The starting design was a 72-residue minibinder whose helices lay against a largely helical face of SctV, an inner membrane protein of the type III secretion system in Enterobacteriaceae.

Target sequence: MEENISVRNLKLIMESLALWAPREKDVITLVEHVRASLSRYICSKIAVSGEIKVVMLSGYIEDAIRKGIRQTSGGSFLNMDIEVSDEVMETLAHALRELRNAKKDFVLLVSVDIRRFVKRLIDNRFKSILVISYAEIDEAYTINVLKTI

Starting design: MSSEELREVLFEILELIDEDSLLRIFVERYREYRRRRERGGGLSPRERLFLKIFSNNDDAERAYEEWRRRRQ

Folding the sequences together gives this model.
């Protein structure tokens, strides 16, 4: 049973790679396409009774992160000014710690273009918190927004 | 896209879905398609992609564990 799910997921991954790899040269963007192809599987792992509890980021926070994305010939990376980075991290840490202290189950829901950078930002302090994008939301699931940071 | 880049994509997805059996199944398919090619058999475009991800016969499990460690 578990092995059959893995075979199906491998098929989805390889189909998505075959479709997008010739068109997309950025590894990070290609990962997002593959994740989108796995949306039903991802949602099935995080939903409870068809509902996904999410915490969103405000446009201000998302824009601050987005403005810190740097493009190089080797790909994209995040390099925010240290004062901006500290402010974003303090805001995130305060809100995420409050939710954990209240024992809330949730995932972060963010825009597709910043998802991987948001995950990397919080990974050192909040490794267990999953970060998903809107592309990974299957329409069969109900979204419950607990908070917008 | 190079073998290294495709491998990076695969490893990012493995971390996401937390299914250790996925890598094992990928390696089994890779070995099957490699043997078929060595015997002169034809491969579909999708089957050829398996061979591109691991263009040499490296230990995929060790490569994944090394990749995970570098991210910590």
């Amino acid at each position: 049973m578990e092995e059959n799910i893995s075979v199906r997921n491998l098929k989805l991954i390889m189909e998505s790679l075959a479709l997008w790899a010739p068109r997309e040269k950025d590894v990070i963007t290609l990962v997002e396409h593959v994740r989108a192809s796995l949306s039903r599987y991802i949602c099935s792992k995080i939903a409870v009774s068809g509902e996904i509890k999410v915490v969103m980021l405000s446009g201000y926070i998302e824009d601050a992160i987005r403005k810190g994305i740097r493009q190089t010939s080797g790909g994209s990376f995040l390099n925010m000014d240290i004062e901006v980075s500290d402010e974003v991290m303090e805001t995130l840490a305060h809100a995420l710690r409050e939710l954990r202290n209240a024992k809330k189950d949730f995932v972060l829901l963010v825009s597709v273009d910043i998802r991987r950078f948001v995950k990397r930002l919080i990974d050192n302090r909040f490794k267990s918190i999953l970060v998903i994008s809107y592309a990974e939301i299957d329409e069969a699931y109900t979204i419950n927004v607990l908070k917008t940071i | 896209m190079s073998s290294e880049e495709l491998r990076e994509v695969l490893f990012e997805i493995l971390e996401l879905i937390d299914e250790d059996s996925l890598l094992r199944i990928f390696v089994e398919r890779y070995r099957e398609y490699r043997r078929r090619r060595e015997r002169g058999g034809g491969l579909s475009p999708r089957e050829r992609l398996f061979l591109k991800i691991f263009s040499n016969n490296d230990d995929a499990e060790r490569a994944y564990e090394e990749w995970r460690r570098r991210r910590q």

All structures and effects described here were computed from predictions of the complex, and none was measured. Residues belong to the binder unless assigned to the target.

On helix 1, V9, I13 and L16 covered a mostly nonpolar strip that included target L17, V27, V31 and V34. Helix 2 set L22 and F26 against target L10, while helix 3 gathered L49, F50 and I53 around target M14. Polar contacts included a salt bridge from R46 to target E15. This design was the first parent sequence.

Given E12F/I17V/F50V, the first design was expected to bind less well than the parent sequence. E12 had touched target V31, I17 target Y41, and F50 target L10 and M14. The valines may have left gaps, but the variant could not be placed reliably, so its contacts were unknown.

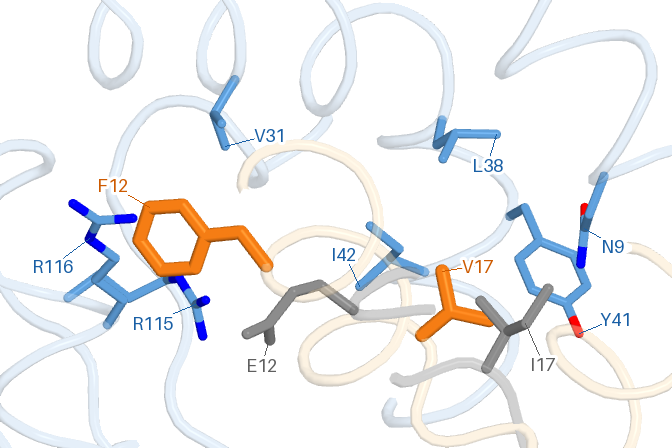
I17V and E12F near target V31, L38 and Y41, with old side chains gray, new ones orange and target residues blue. Each close-up shows one of several predicted models, with close polar atoms joined by dashes; the discussion ignores those that don't recur across predictions.

For L16Y/R24F/L49F, the prediction flagged a possible affinity loss. Aromatic rings replaced the leucine against target R35 and I42, the leucine against target M14, L17 and A18, and an arginine with no steady partner. The rings may have been too bulky, though no trustworthy pose emerged to show it.

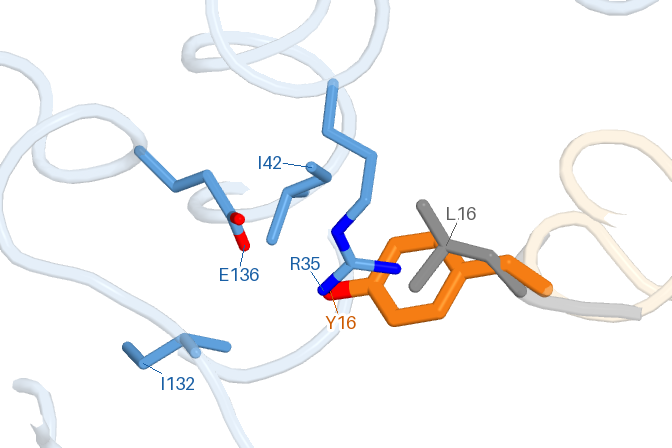
L16Y beside target R35 and I42.

Checked in silico, V9I/R24M/F26L looked like a downgrade. V9 had nestled among target L17, V27, L30 and V31, where even an extra methyl group might crowd, and F26L shrank the side chain covering target L10. The binder's position became uncertain.

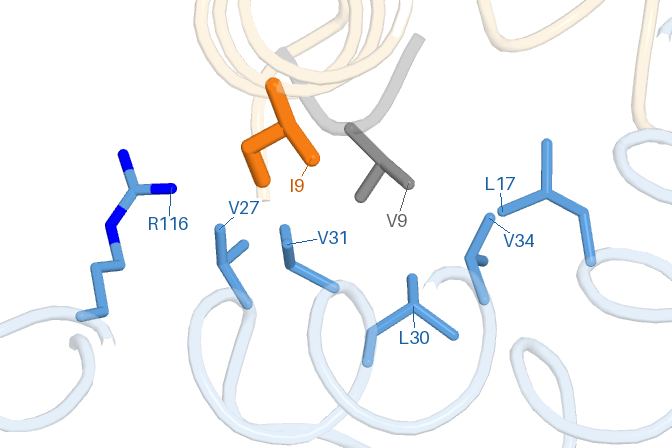
V9I among target L17, V27, L30 and V31.

With F50A/I53W, predicted binding fell short of the parent sequence, and the pose was again unresolved. Both helix 3 residues had touched target M14. Removing one ring and adding a larger one a turn away probably failed to rebuild the surface around that methionine.

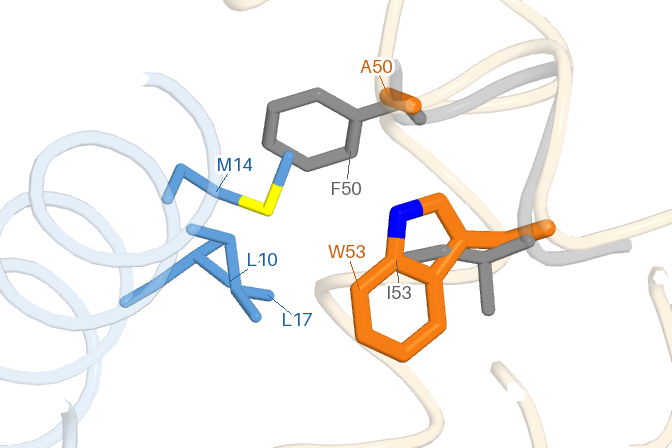
I53W and F50A near target L10, M14 and L17.

I25L/I53Y came back as a possible loss of affinity, without a dependable pose. I25 had met target S6 and V7 from helix 2, and I53 had met target M14. Tyrosine was the more drastic change, but the two effects could not be separated.

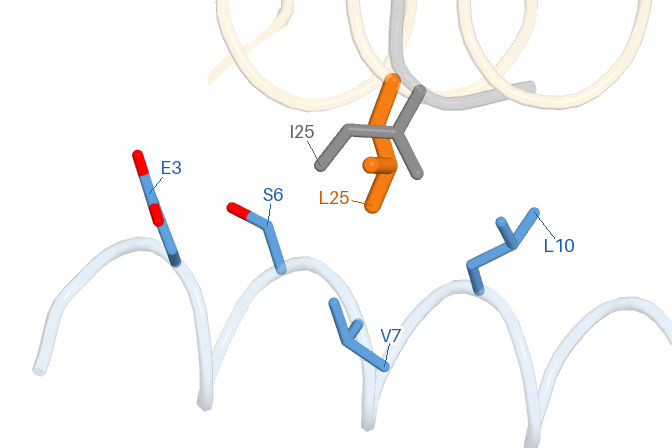
I25L beside target S6, V7 and L10.

Modelled together, M1Y/L49W looked like a step down. M1 had rested on target K25, V27 and L30, and L49 on target M14, L17 and A18. No clear placement emerged, but as with L49F, a rigid ring may have fitted poorly at 49.

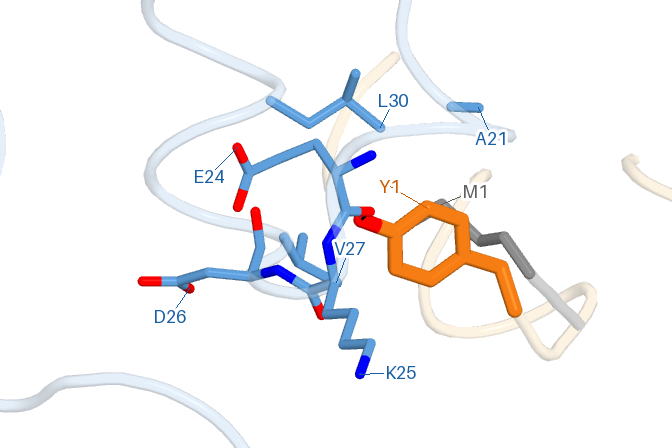
M1Y near target K25, V27 and L30.

Given L6V/L16R/F50Y, the design was expected to trail the parent sequence, which therefore stayed unchanged. L6 had only grazed target L17 and A21. Arginine at 16 would bring positive charge toward target R35, and tyrosine at 50 a hydroxyl toward nonpolar target L10 and M14. Without a credible pose, both explanations remained guesses.

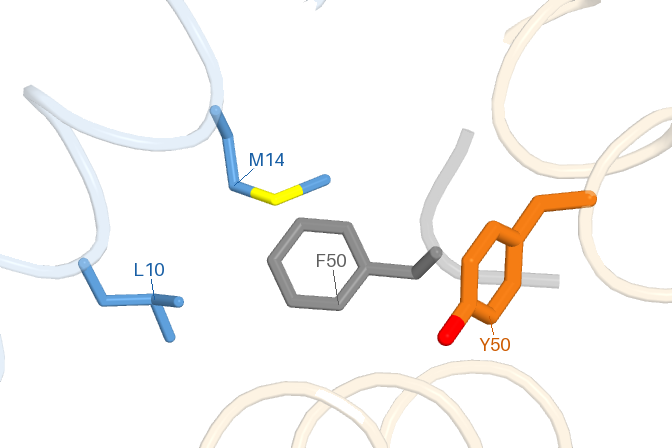
F50Y near target L10 and M14, with the variant laid onto the earlier design's pose.

For L14F/I25L/R46D, the prediction flagged a large affinity gain, and this design became the parent sequence. L25 kept target S6 and V7 and also reached target L10, while I17 picked up target N9. Yet F14 had no steady target contact, and D46 replaced the salt bridge to target E15 with a like-charge pairing. The contacts did not explain so large a gain, and I25L had already appeared in a losing design.

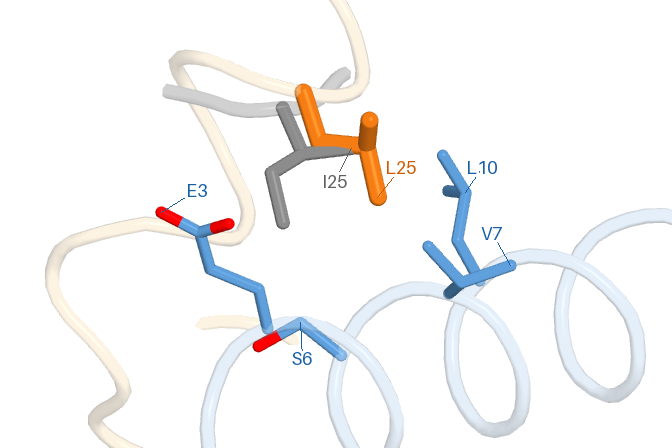
I25L with target S6, V7 and L10.

Checked in silico, I17L/L49M looked like an upgrade, and both mutations were carried forward. L17 still lay against target N9, L38 and Y41, though the backbone hydrogen bond to that tyrosine disappeared. M49 retained target M14, L17 and A18, perhaps fitting them more easily with its flexible chain. Elsewhere, F14 now met target L10 and I13, and E19 hydrogen-bonded to target N9, while L16 lost target I42 and L25 lost target L10.

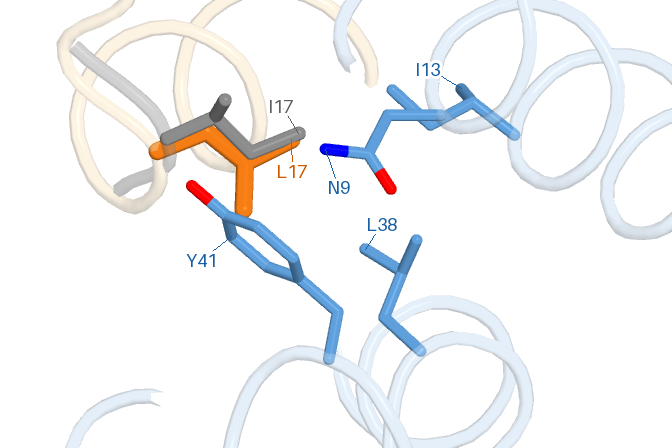
I17L beside target N9, L38 and Y41.

With L16W/S21M/D46E, binding was expected to fall far below the parent sequence. W16 reached target I42 as well as R35, but M21 could not keep serine's hydrogen bond to target S6. E46 stayed near the like-charged target E15 and left target M14. F14 also lost target L10, and L17 and E19 lost target N9, suggesting that the added bulk had disturbed the fit.

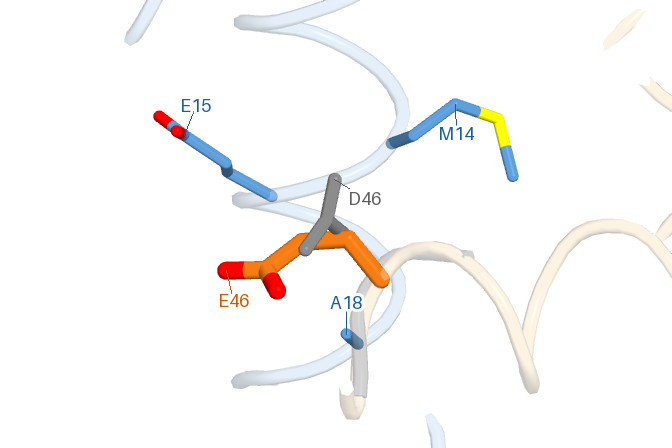
D46E near target M14, E15 and A18.

L16Q/R24M was flagged for a large possible affinity loss. Q16 traded leucine's nonpolar contact with target R35 for a hydrogen bond. M24 gave up the salt bridge to target E3 that R24 made in this parent sequence, and L17 lost target N9. The new hydrogen bond apparently could not compensate.

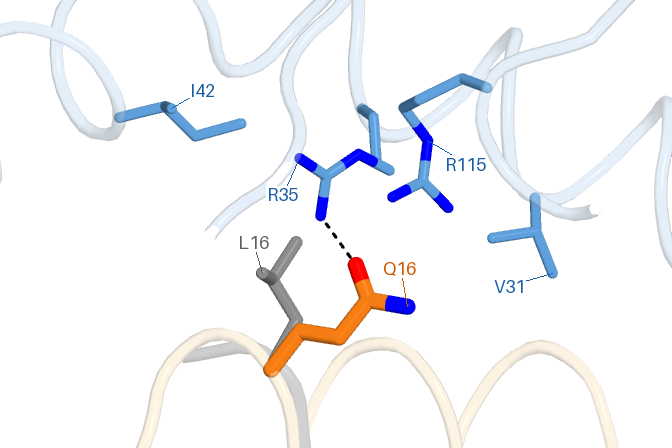
L16Q near target V31, R35 and I42.

In the model, F14Y/I53W looked like a severe downgrade, with no reliable pose. Y14 added a hydroxyl to the ring that had met nonpolar target L10 and I13. W53 again put an aromatic beside target M14, as in the earlier losing designs at that position.

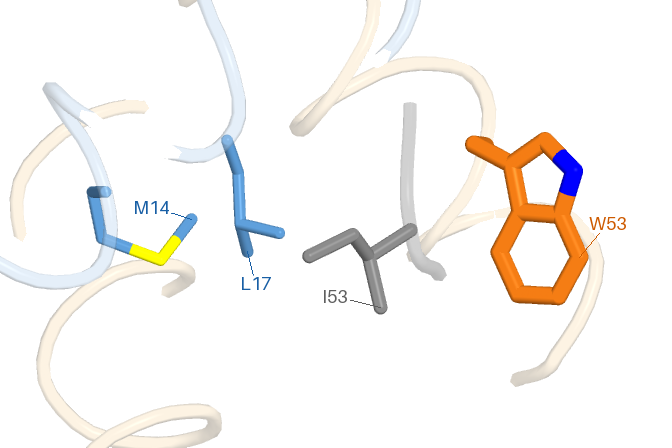
I53W near target M14 and L17, with the variant laid onto the earlier design's pose.

Given R24E/M49N, the design was expected to bind far more weakly, and it could not be positioned with confidence. Glutamate would turn the attraction to target E3 into repulsion, while asparagine would offer a short, polar side chain to the nonpolar patch of target M14, L17 and A18.

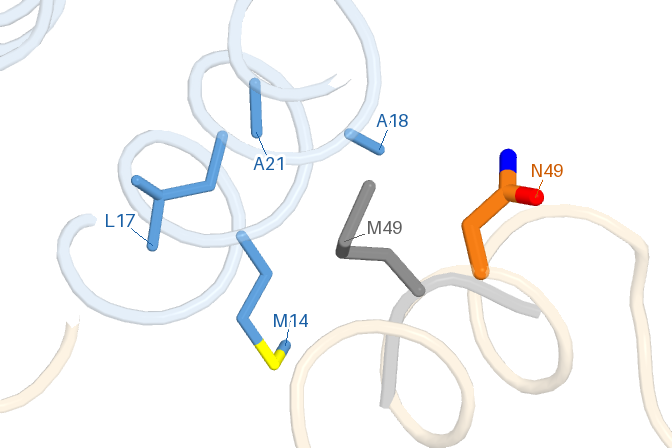
M49N near target M14, L17 and A18.

For M1P/E19D, the prediction flagged a possible affinity gain, and this design became the parent sequence. P1 touched target A21 in place of target K25, D26, V27 and L30. The shorter D19 kept its hydrogen bond to target S6 but dropped those to target N9 and Y41, and R24 lost its salt bridge. These reduced contacts did not explain the gain, though proline may have steadied the N-terminus.

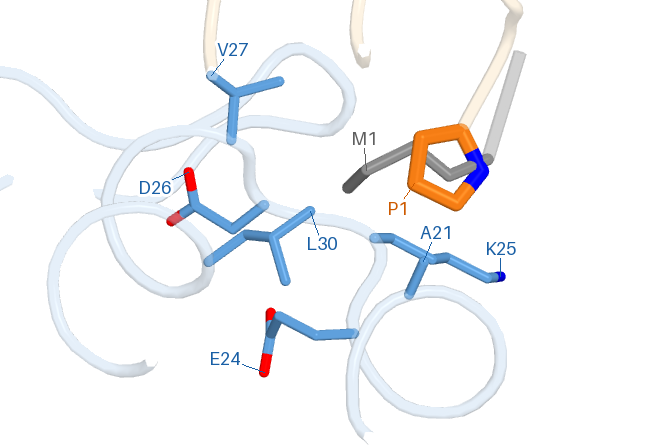
M1P near target A21, K25, V27 and L30.

Checked in silico, E5K/D46Y looked like a wash and was not kept. K5 touched target V27 just as glutamate had. Y46 removed the like-charge pairing and lay across target K11, M14 and E15, and the R24 salt bridge returned. Unless the effects cancelled, neither position seemed to depend much on charge.

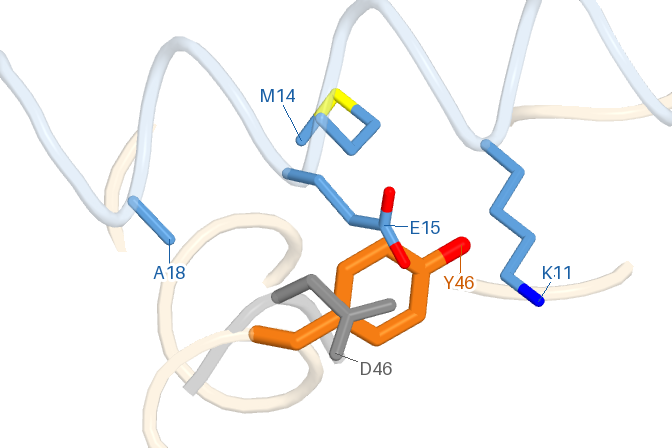
D46Y beside target K11, M14 and E15.

With P1A/V9M/L16V, predicted binding dropped far below the parent sequence, and the pose became uncertain. Alanine replaced the proline at target A21, methionine lengthened the residue enclosed by target L17, V27, L30 and V31, and valine shortened the one against target R35. As with V9I, crowding at 9 was plausible.

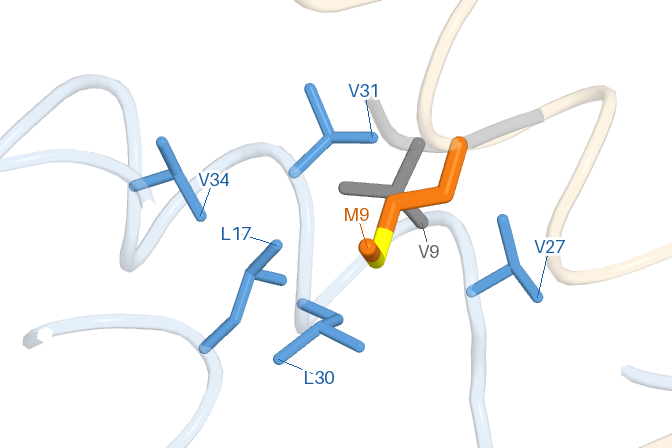
V9M among target L17, V27, L30 and V31, with the variant laid onto the earlier design's pose.

F14L/P45V came back as a possible affinity loss. L14 no longer held the ring's contacts with target L10 and I13, whereas V45 only brushed target A18, as proline had. This pointed to the missing ring, although replacing proline could also have altered helix 3.

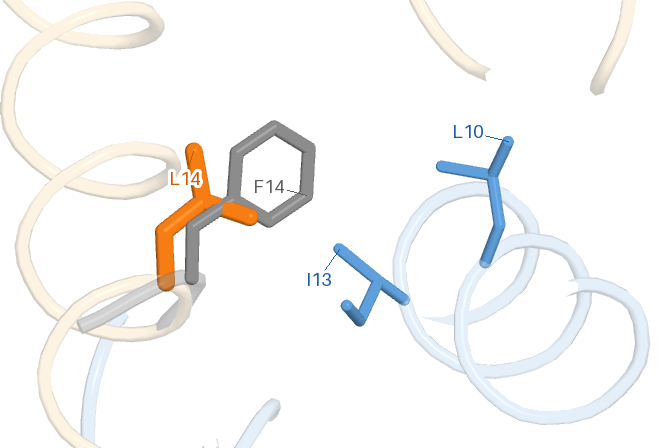
F14L near target L10 and I13.

Modelled together, E5R/E12N/D19G looked like a downgrade. R5 kept target V27 and added a hydrogen bond to the backbone of target K25. However, N12 hardly reached target V31, G19 lost the hydrogen bond to target S6, and L17 left target L38. These losses seemed to outweigh the gains, which included E8 meeting target V27 and L25 meeting target L10.

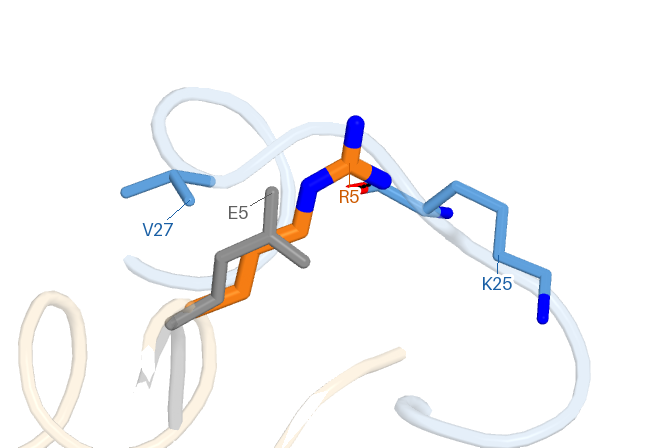
E5R beside target K25 and V27.

The best design overall carried M1P/L14F/I17L/E19D/I25L/R46D/L49M. It had a confidently modelled interface and was predicted to bind far better than the start.

Final design: PSSEELREVLFEIFELLDDDSLLRLFVERYREYRRRRERGGGLSPDERMFLKIFSNNDDAERAYEEWRRRRQ

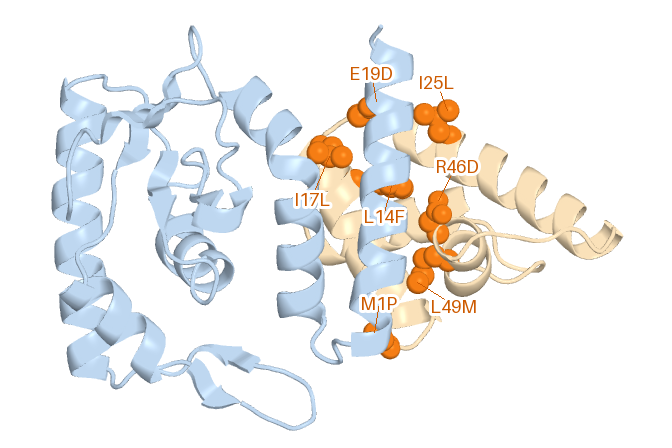
The final complex, with the target pale blue, the binder pale orange and side chains that differ from the start shown as orange spheres.

Because mutations always came in groups, preferences at single positions remain inferences. The predictions favor a closely fitted nonpolar surface. On helix 1, that means a small valine at 9 among target L17, V27, L30 and V31, isoleucine at 13 against target I13 and V34, and phenylalanine at 14 against target L10 and I13. Leucines suit 16, by target R35, and 17, by target L38 and Y41. L22, L25 and F26 cover the area around target S6, V7 and L10, while a flexible M49, an aromatic F50 and an aliphatic I53 surround target M14.

At the edge, the predictions favor proline at 1 and short hydrogen-bonding side chains at 19 and 21 for target S6. Salt bridges to target E3 and E15 appear dispensable. They argue against larger residues at 9, aromatics at 49 or 53, smaller residues at 50, polar groups at 14, 49 or 50, and replacing the leucine at 16.